# Editing a minibinder against a cyanobacterial histidine kinase

The target is a histidine kinase from Cyanophyceae, possibly a single domain of it. Its binding site is mostly helical, a hydrophobic strip with acidic residues along one edge and several basic residues along the other.

Target sequence: MIKSDRYHKVVDKRQPKMELEKIKERITLITSKRESLLRLLEQPDLGTLRIDVNQALEELDDLIDEFKRTFPE

The starting binder has 79 residues and meets this site with two helices.

Starting sequence: QNKIILRIALRMLKKMEKFLDIIIRIIKREAKREKKRKKRRKRYAKRKKRRKRAAIIKIMVSIMKDMIQIVIELLKLQQ

Here is the predicted structure of the unmutated complex.
Amino acid sequence: MIKSDRYHKVVDKRQPKMELEKIKERITLITSKRESLLRLLEQPDLGTLRIDVNQALEELDDLIDEFKRTFPE
Amino acid sequence: QNKIILRIALRMLKKMEKFLDIIIRIIKREAKREKKRKKRRKRYAKRKKRRKRAAIIKIMVSIMKDMIQIVIELLKLQQ
Repeated sequence: MIKSDRYHKVVDKRQPKMELEKIKERITLITSKRESLLRLLEQPDLGTLRIDVNQALEELDDLIDEFKRTFPE
Repeated sequence: QNKIILRIALRMLKKMEKFLDIIIRIIKREAKREKKRKKRRKRYAKRKKRRKRAAIIKIMVSIMKDMIQIVIELLKLQQ
């Protein structure tokens, strides 16, 4: 397919691109912190905390997946 | 586009509410256990469990701060 990148559509007001880049950076941070929660799940003897961490991970996974669908790279 | 942005901002706020519910539940569970007298031998296990709770809460609060910033940027896109 032909790439029309040469004409640089600056007309698109890169202002939305600035906010979107900040959002993508925050999603990356959230994904990294999700991994930290996942590592805590590997510890023994969490008891009922295991249920809490699993619930938090489920909510995060739903959100991250929705954001990737909404703002694909 | 605006409808999609509003939808995801609302989803983010809903997720923050769920996170708050989980955090409150963890805190309330700890307060209940503190009211019951415990034997001295359990002090090490109790302190280790307290550290685990604190670590989970710290991470979740940090995530909530990221969620707040995302909502702010989404609202800027709305304008």

Every structure and binding effect described here is computed rather than measured. Each step edits the binder that is currently the running best.

## Step 1: p.Phe19Met/p.Lys52Gln/p.Glu73Asp/p.Leu77Val

Binder Phe19 touches target Ala56 and Leu60, binder Lys52 hydrogen-bonds to the target's Pro44 backbone, and binder Glu73 and Leu77 meet target Glu19. Is the variant predicted to bind more tightly than the starting design?

Result: No, about as tightly. Binder Met19 and Val77 keep their partners, Gln52 hydrogen-bonds to target Gln43 and Asp45, and binder Asp73 remains near target Glu19. Broadly similar chemistry may explain the tie.

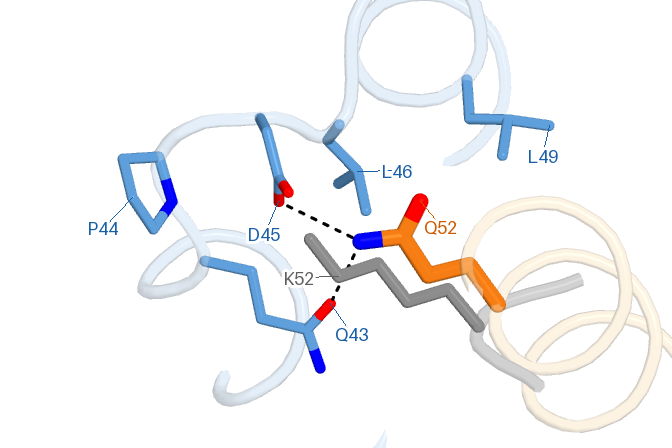
Binder p.Lys52Gln, old side chain gray and new orange, with target Gln43, Pro44, Asp45 and Leu46 in blue. Dashes in these pictures mark polar contacts in a single prediction; a bond that most other predictions lack is treated as absent in the text.

## Step 2: p.Arg53Asn

Binder Arg53, in the second helix, rests against target Leu49. Can the variant out-bind the running best in the model?

Result: No, it ties. Asparagine also reaches target Leu49, suggesting that arginine's length and charge are dispensable.

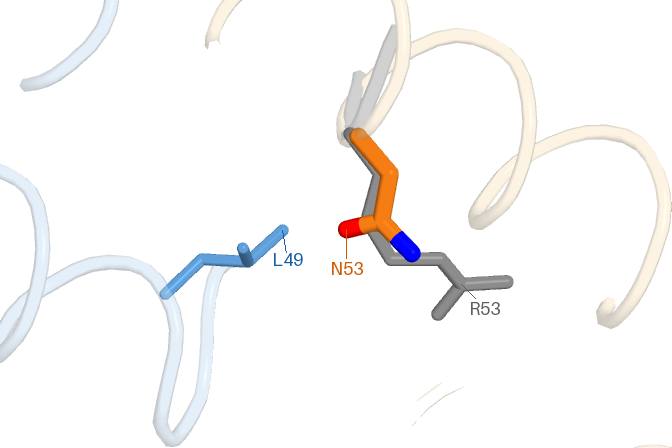
Binder p.Arg53Asn with target Leu49.

## Step 3: p.Ser62Glu

Binder Ser62, in the second helix, hydrogen-bonds to target Lys33. Does glutamate leave predicted binding intact?

Result: Yes, essentially untouched. It contacts the lysine without a hydrogen bond or salt bridge, so the original bond probably contributes little.

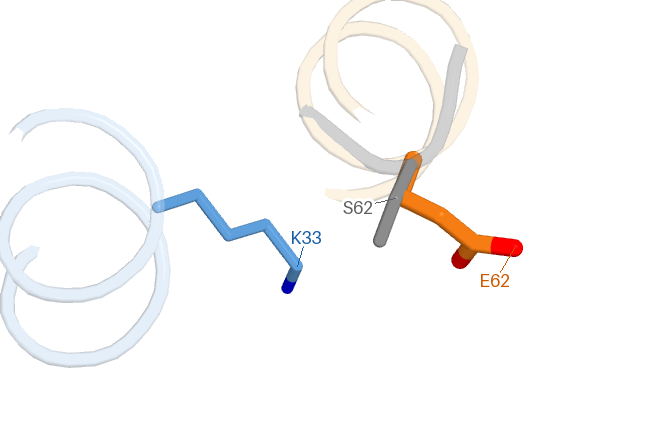
Binder p.Ser62Glu with target Lys33.

## Step 4: p.Ile56Leu/p.Ile63Glu/p.Asp66Leu/p.Met67Ile

Binder Ile56 touches target Leu49 and Val53, and binder Ile63 touches target Ile30, Lys33 and Leu60. Binder Asp66 forms salt bridges with target Arg26 and Lys33, while binder Met67 only grazes the site. Is tighter binding predicted?

Result: No, far weaker. The binder sits differently, and no edited residue holds a steady contact. Burying a charge at position 63 and losing the bridges are plausible causes, though neither is isolated.

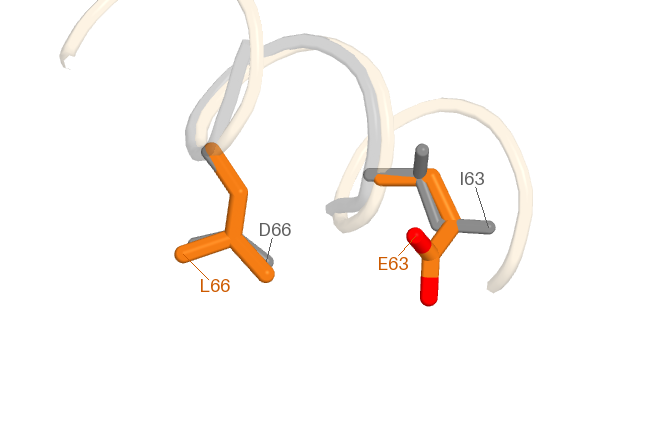
Binder p.Asp66Leu/p.Ile63Glu, with the earlier binder overlaid on the variant's pose.

## Step 5: p.Met12Phe/p.Lys15Glu/p.Ile63Pro/p.Gln69Phe

Binder Met12 and Ile63 lie on the hydrophobic strip, binder Lys15 pairs with target Glu59 and Asp62, and binder Gln69 touches target Arg26. Can this variant be expected to out-bind the running best?

Result: No, it falls far short. Both phenylalanines keep the old contacts, but binder Glu15 faces like charges and Pro63 retains only target Leu60. Repulsion and proline's disruption of a helix may both contribute.

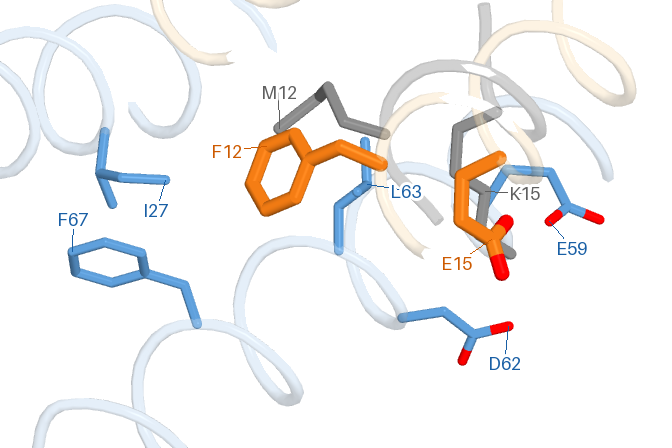
Binder p.Lys15Glu/p.Met12Phe with target Glu59, Asp62, Leu63 and Phe67.

## Step 6: p.Asp66Gln

Binder Asp66 sits against target Ile30 while bridging target Arg26 and Lys33. Does a neutral amide leave modelled binding intact?

Result: No, it impairs it. Glutamine hydrogen-bonds to target Arg26 and still touches Ile30, but the salt bridges disappear. This basic patch appears to favor a negative charge.

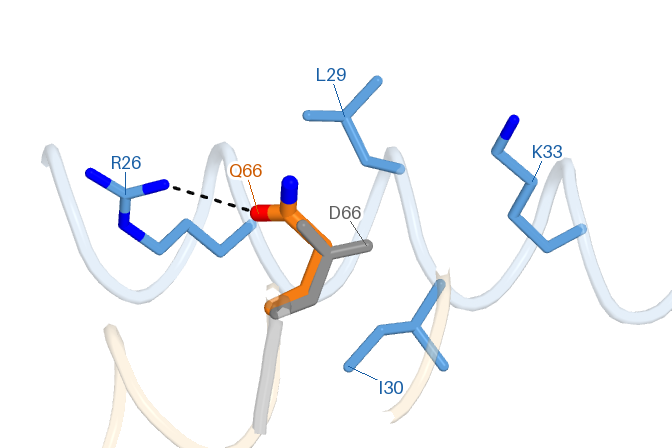
Binder p.Asp66Gln with target Arg26, Ile30 and Lys33.

## Step 7: p.Lys15Asn/p.Arg29Lys/p.Asp66Glu/p.Leu74Pro

Binder Lys15 and Arg29 form salt bridges along the acidic edge, and Asp66 along the basic edge. Binder Leu74 touches target Ile23. Is the variant predicted to bind more tightly?

Result: No, far less tightly. It has no reliable placement, so contacts cannot explain the loss. Proline may distort the second helix, but the other edits could also matter.

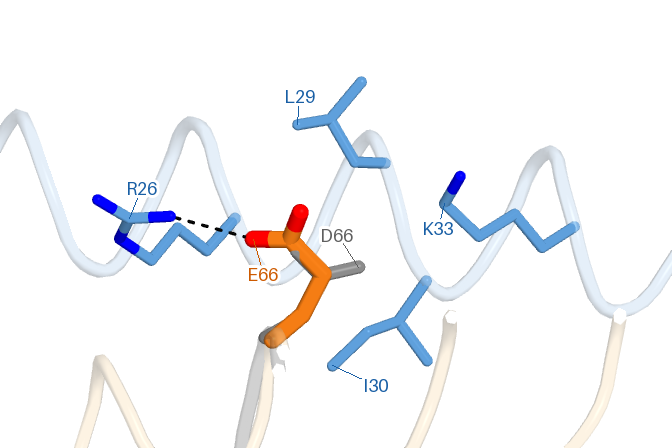
Binder p.Asp66Glu with target Arg26, Ile30 and Lys33.

## Step 8: p.Lys15Ile

Binder Lys15, in the first helix, bridges target Glu59 and Asp62 and touches Leu63. Can an isoleucine variant out-bind the running best in the model?

Result: Yes, it can, and it becomes the running best. Isoleucine contacts target Glu59, Leu60 and Leu63. The binder shifts, bringing its Ile4 and Ile5 onto target Thr70 and Phe71. Better hydrophobic packing seems to outweigh the lost bridges, whose charges water can also satisfy.

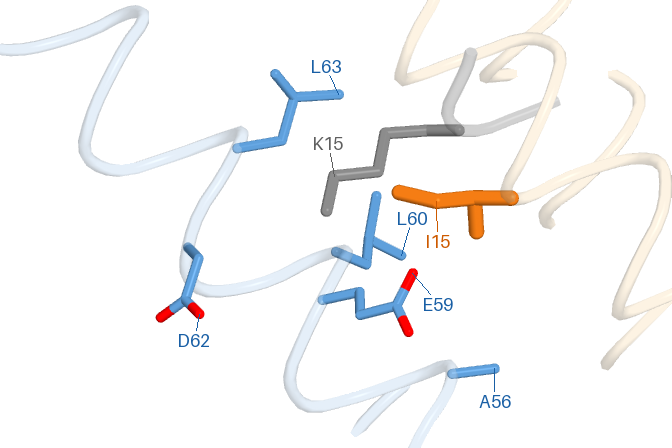
Binder p.Lys15Ile with target Glu59, Leu60, Asp62 and Leu63.

## Step 9: p.Ser62His

Binder Ser62 still hydrogen-bonds to target Lys33. Does histidine leave predicted binding intact?

Result: Yes, essentially unchanged. The ring leans on the lysine without that bond, again suggesting a tolerant position.

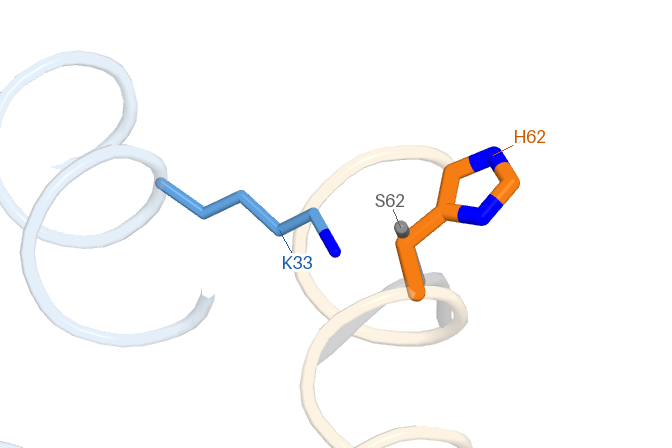
Binder p.Ser62His with target Lys33.

## Step 10: p.Leu77Met

Binder Leu77, near the second helix's end, touches target Pro16, Glu19 and Leu20. Is the variant expected to bind more tightly?

Result: No, just as tightly. Methionine keeps those partners and adds target Phe71, a contact that brings no evident gain.

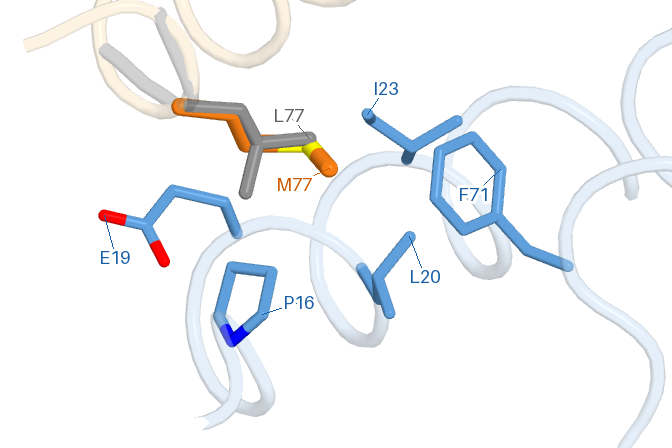
Binder p.Leu77Met with target Pro16, Glu19, Leu20 and Phe71.

## Step 11: p.Arg11Asp

Binder Arg11, in the first helix, touches target Leu63 and pairs with target Glu66. Can the variant out-bind the running best in the prediction?

Result: No, it falls short. Aspartate lies against target Glu66, which also loses its bridge to binder Arg7, and binder Ile4 and Ile5 lose their packing. Charge repulsion is a likely cause.

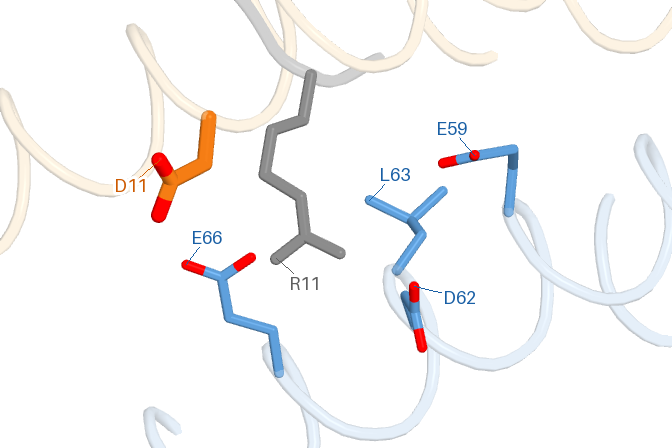
Binder p.Arg11Asp with target Asp62, Leu63 and Glu66.

## Step 12: p.Gln69Asn

Binder Gln69, in the second helix, lies against target Arg26. Does shortening it leave computed binding intact?

Result: Yes, essentially untouched. Asparagine keeps the contact, so the extra length seems unnecessary.

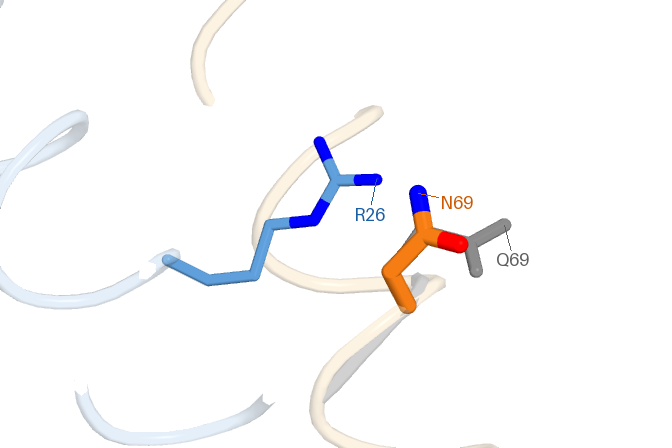
Binder p.Gln69Asn with target Arg26.

## Step 13: p.Glu73Ser

Binder Glu73 touches target Lys22, Ile23 and the like-charged Glu19. Is the serine variant predicted to bind more tightly?

Result: No, just as tightly. Serine hydrogen-bonds to target Glu19 and keeps Ile23 but loses Lys22. Reduced repulsion may be offset by reduced packing.

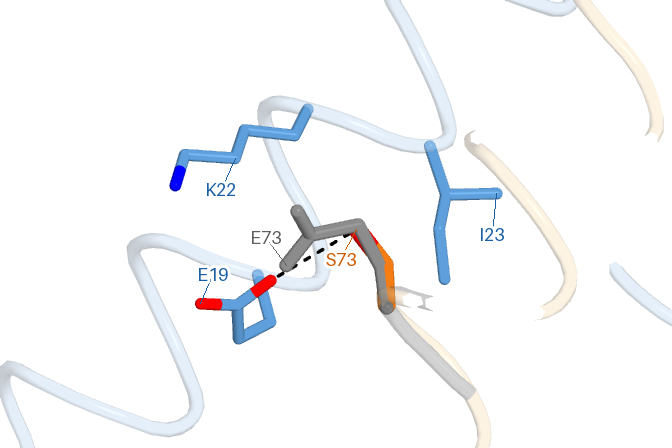
Binder p.Glu73Ser with target Glu19, Lys22 and Ile23.

## Step 14: p.Ile4Asp/p.Ile8Phe/p.Lys49Arg/p.Glu73Phe

Binder Ile4 touches target Thr70, and binder Ile8 touches target Leu63 and Glu66. Binder Lys49 brushes target Asp45, while binder Glu73 neighbors target Glu19. Can the variant out-bind the running best in the model?

Result: Yes, it can, and all four edits carry forward. Binder Phe8 spreads across target Glu66, Phe67, Thr70 and Phe71. Binder Phe73 meets target Lys22 and Ile23 without the former repulsion. Binder Asp4 makes only a glancing contact and Arg49 no lasting one. The aromatic rings plausibly help, but no edit is tested alone.

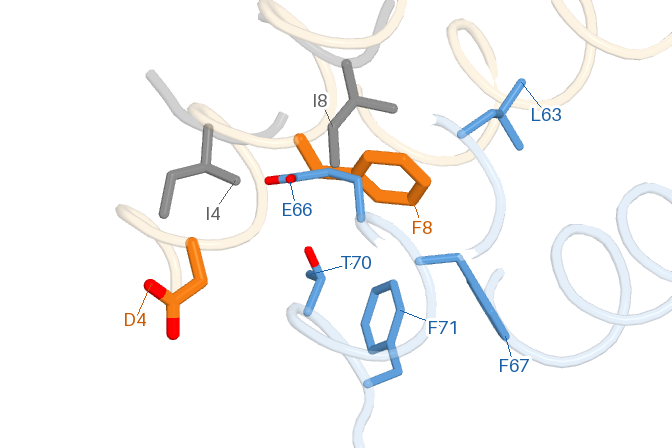
Binder p.Ile8Phe/p.Ile4Asp with target Glu66, Phe67, Thr70 and Phe71.

## Step 15: p.Arg11Val

Binder Arg11 now bridges target Asp62 and touches target Glu66. Does valine leave predicted binding intact?

Result: Yes, essentially unchanged. Valine loses the bridge but still touches target Glu66. Together with step 11, this suggests that avoiding negative charge here matters more than supplying positive charge.

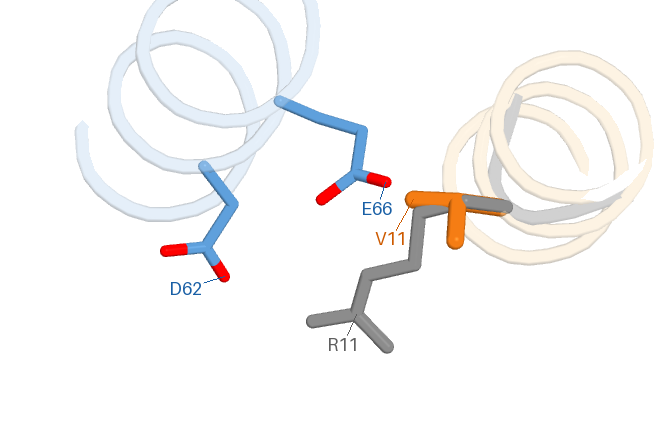
Binder p.Arg11Val with target Asp62 and Glu66.

## Step 16: p.Ile15Lys

Binder Ile15 rests against target Glu59, Asp62 and Leu63. With lysine restored, is the variant predicted to bind more tightly?

Result: No, less tightly. Lysine regains its bridges to target Glu59 and Asp62, while binder Arg11 switches its bridge to target Glu66. As in step 8, a hydrophobic side chain appears to suit this position better.

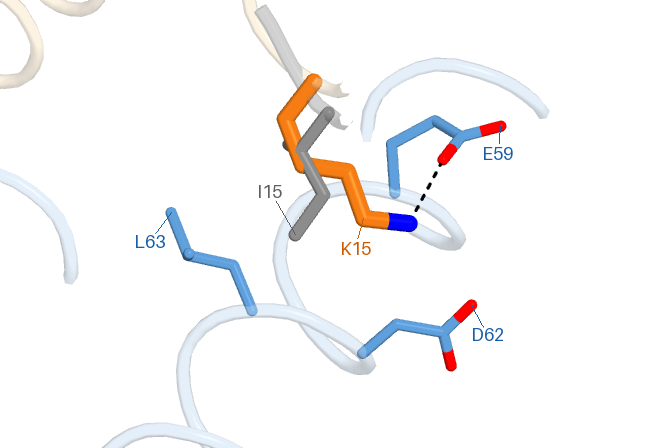
Binder p.Ile15Lys with target Glu59, Asp62 and Leu63.

## The final design

The overall best comes from step 14. It carries p.Ile4Asp/p.Ile8Phe/p.Lys15Ile/p.Lys49Arg/p.Glu73Phe and is predicted to bind more tightly than the starting design.

Final sequence: QNKDILRFALRMLKIMEKFLDIIIRIIKREAKREKKRKKRRKRYAKRKRRRKRAAIIKIMVSIMKDMIQIVIFLLKLQQ

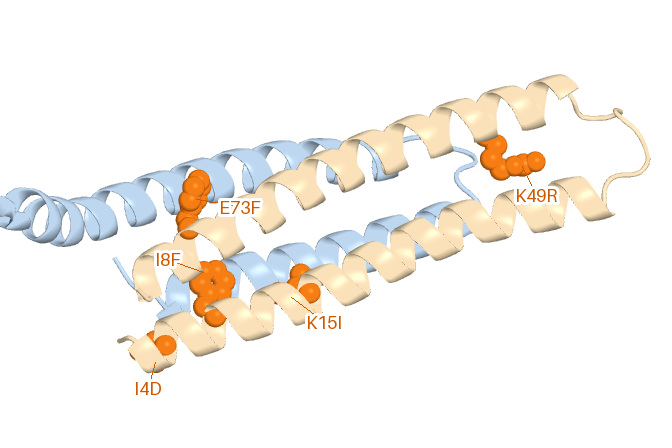
The final complex, target pale blue and binder pale orange, with side chains that differ from the start as orange spheres.

## What this target wants

The predictions favor a hydrophobic binder face bordered by complementary charges. Binder Phe8, Met12, Ile15, Phe19, Ile22 and Ile26 cover the site from the first helix, and Ile56, Ile59, Ile63 and Ile70 from the second. Binder Arg25 and Arg29 pair with target Asp52, though neither is tested alone.

Single edits most clearly support isoleucine at binder position 15, against target Leu63, and aspartate at binder position 66, facing target Arg26 and Lys33. Phenylalanines at binder positions 8 and 73 are favored only as part of a group. Binder positions 53, 62, 69 and 77 tolerate the single replacements tried.

The predictions disfavor an acid at binder position 11, lysine at 15 and a neutral amide at 66. Less directly, the combined edits argue against prolines within the helices and against a charge at binder position 63, in the middle of the hydrophobic face.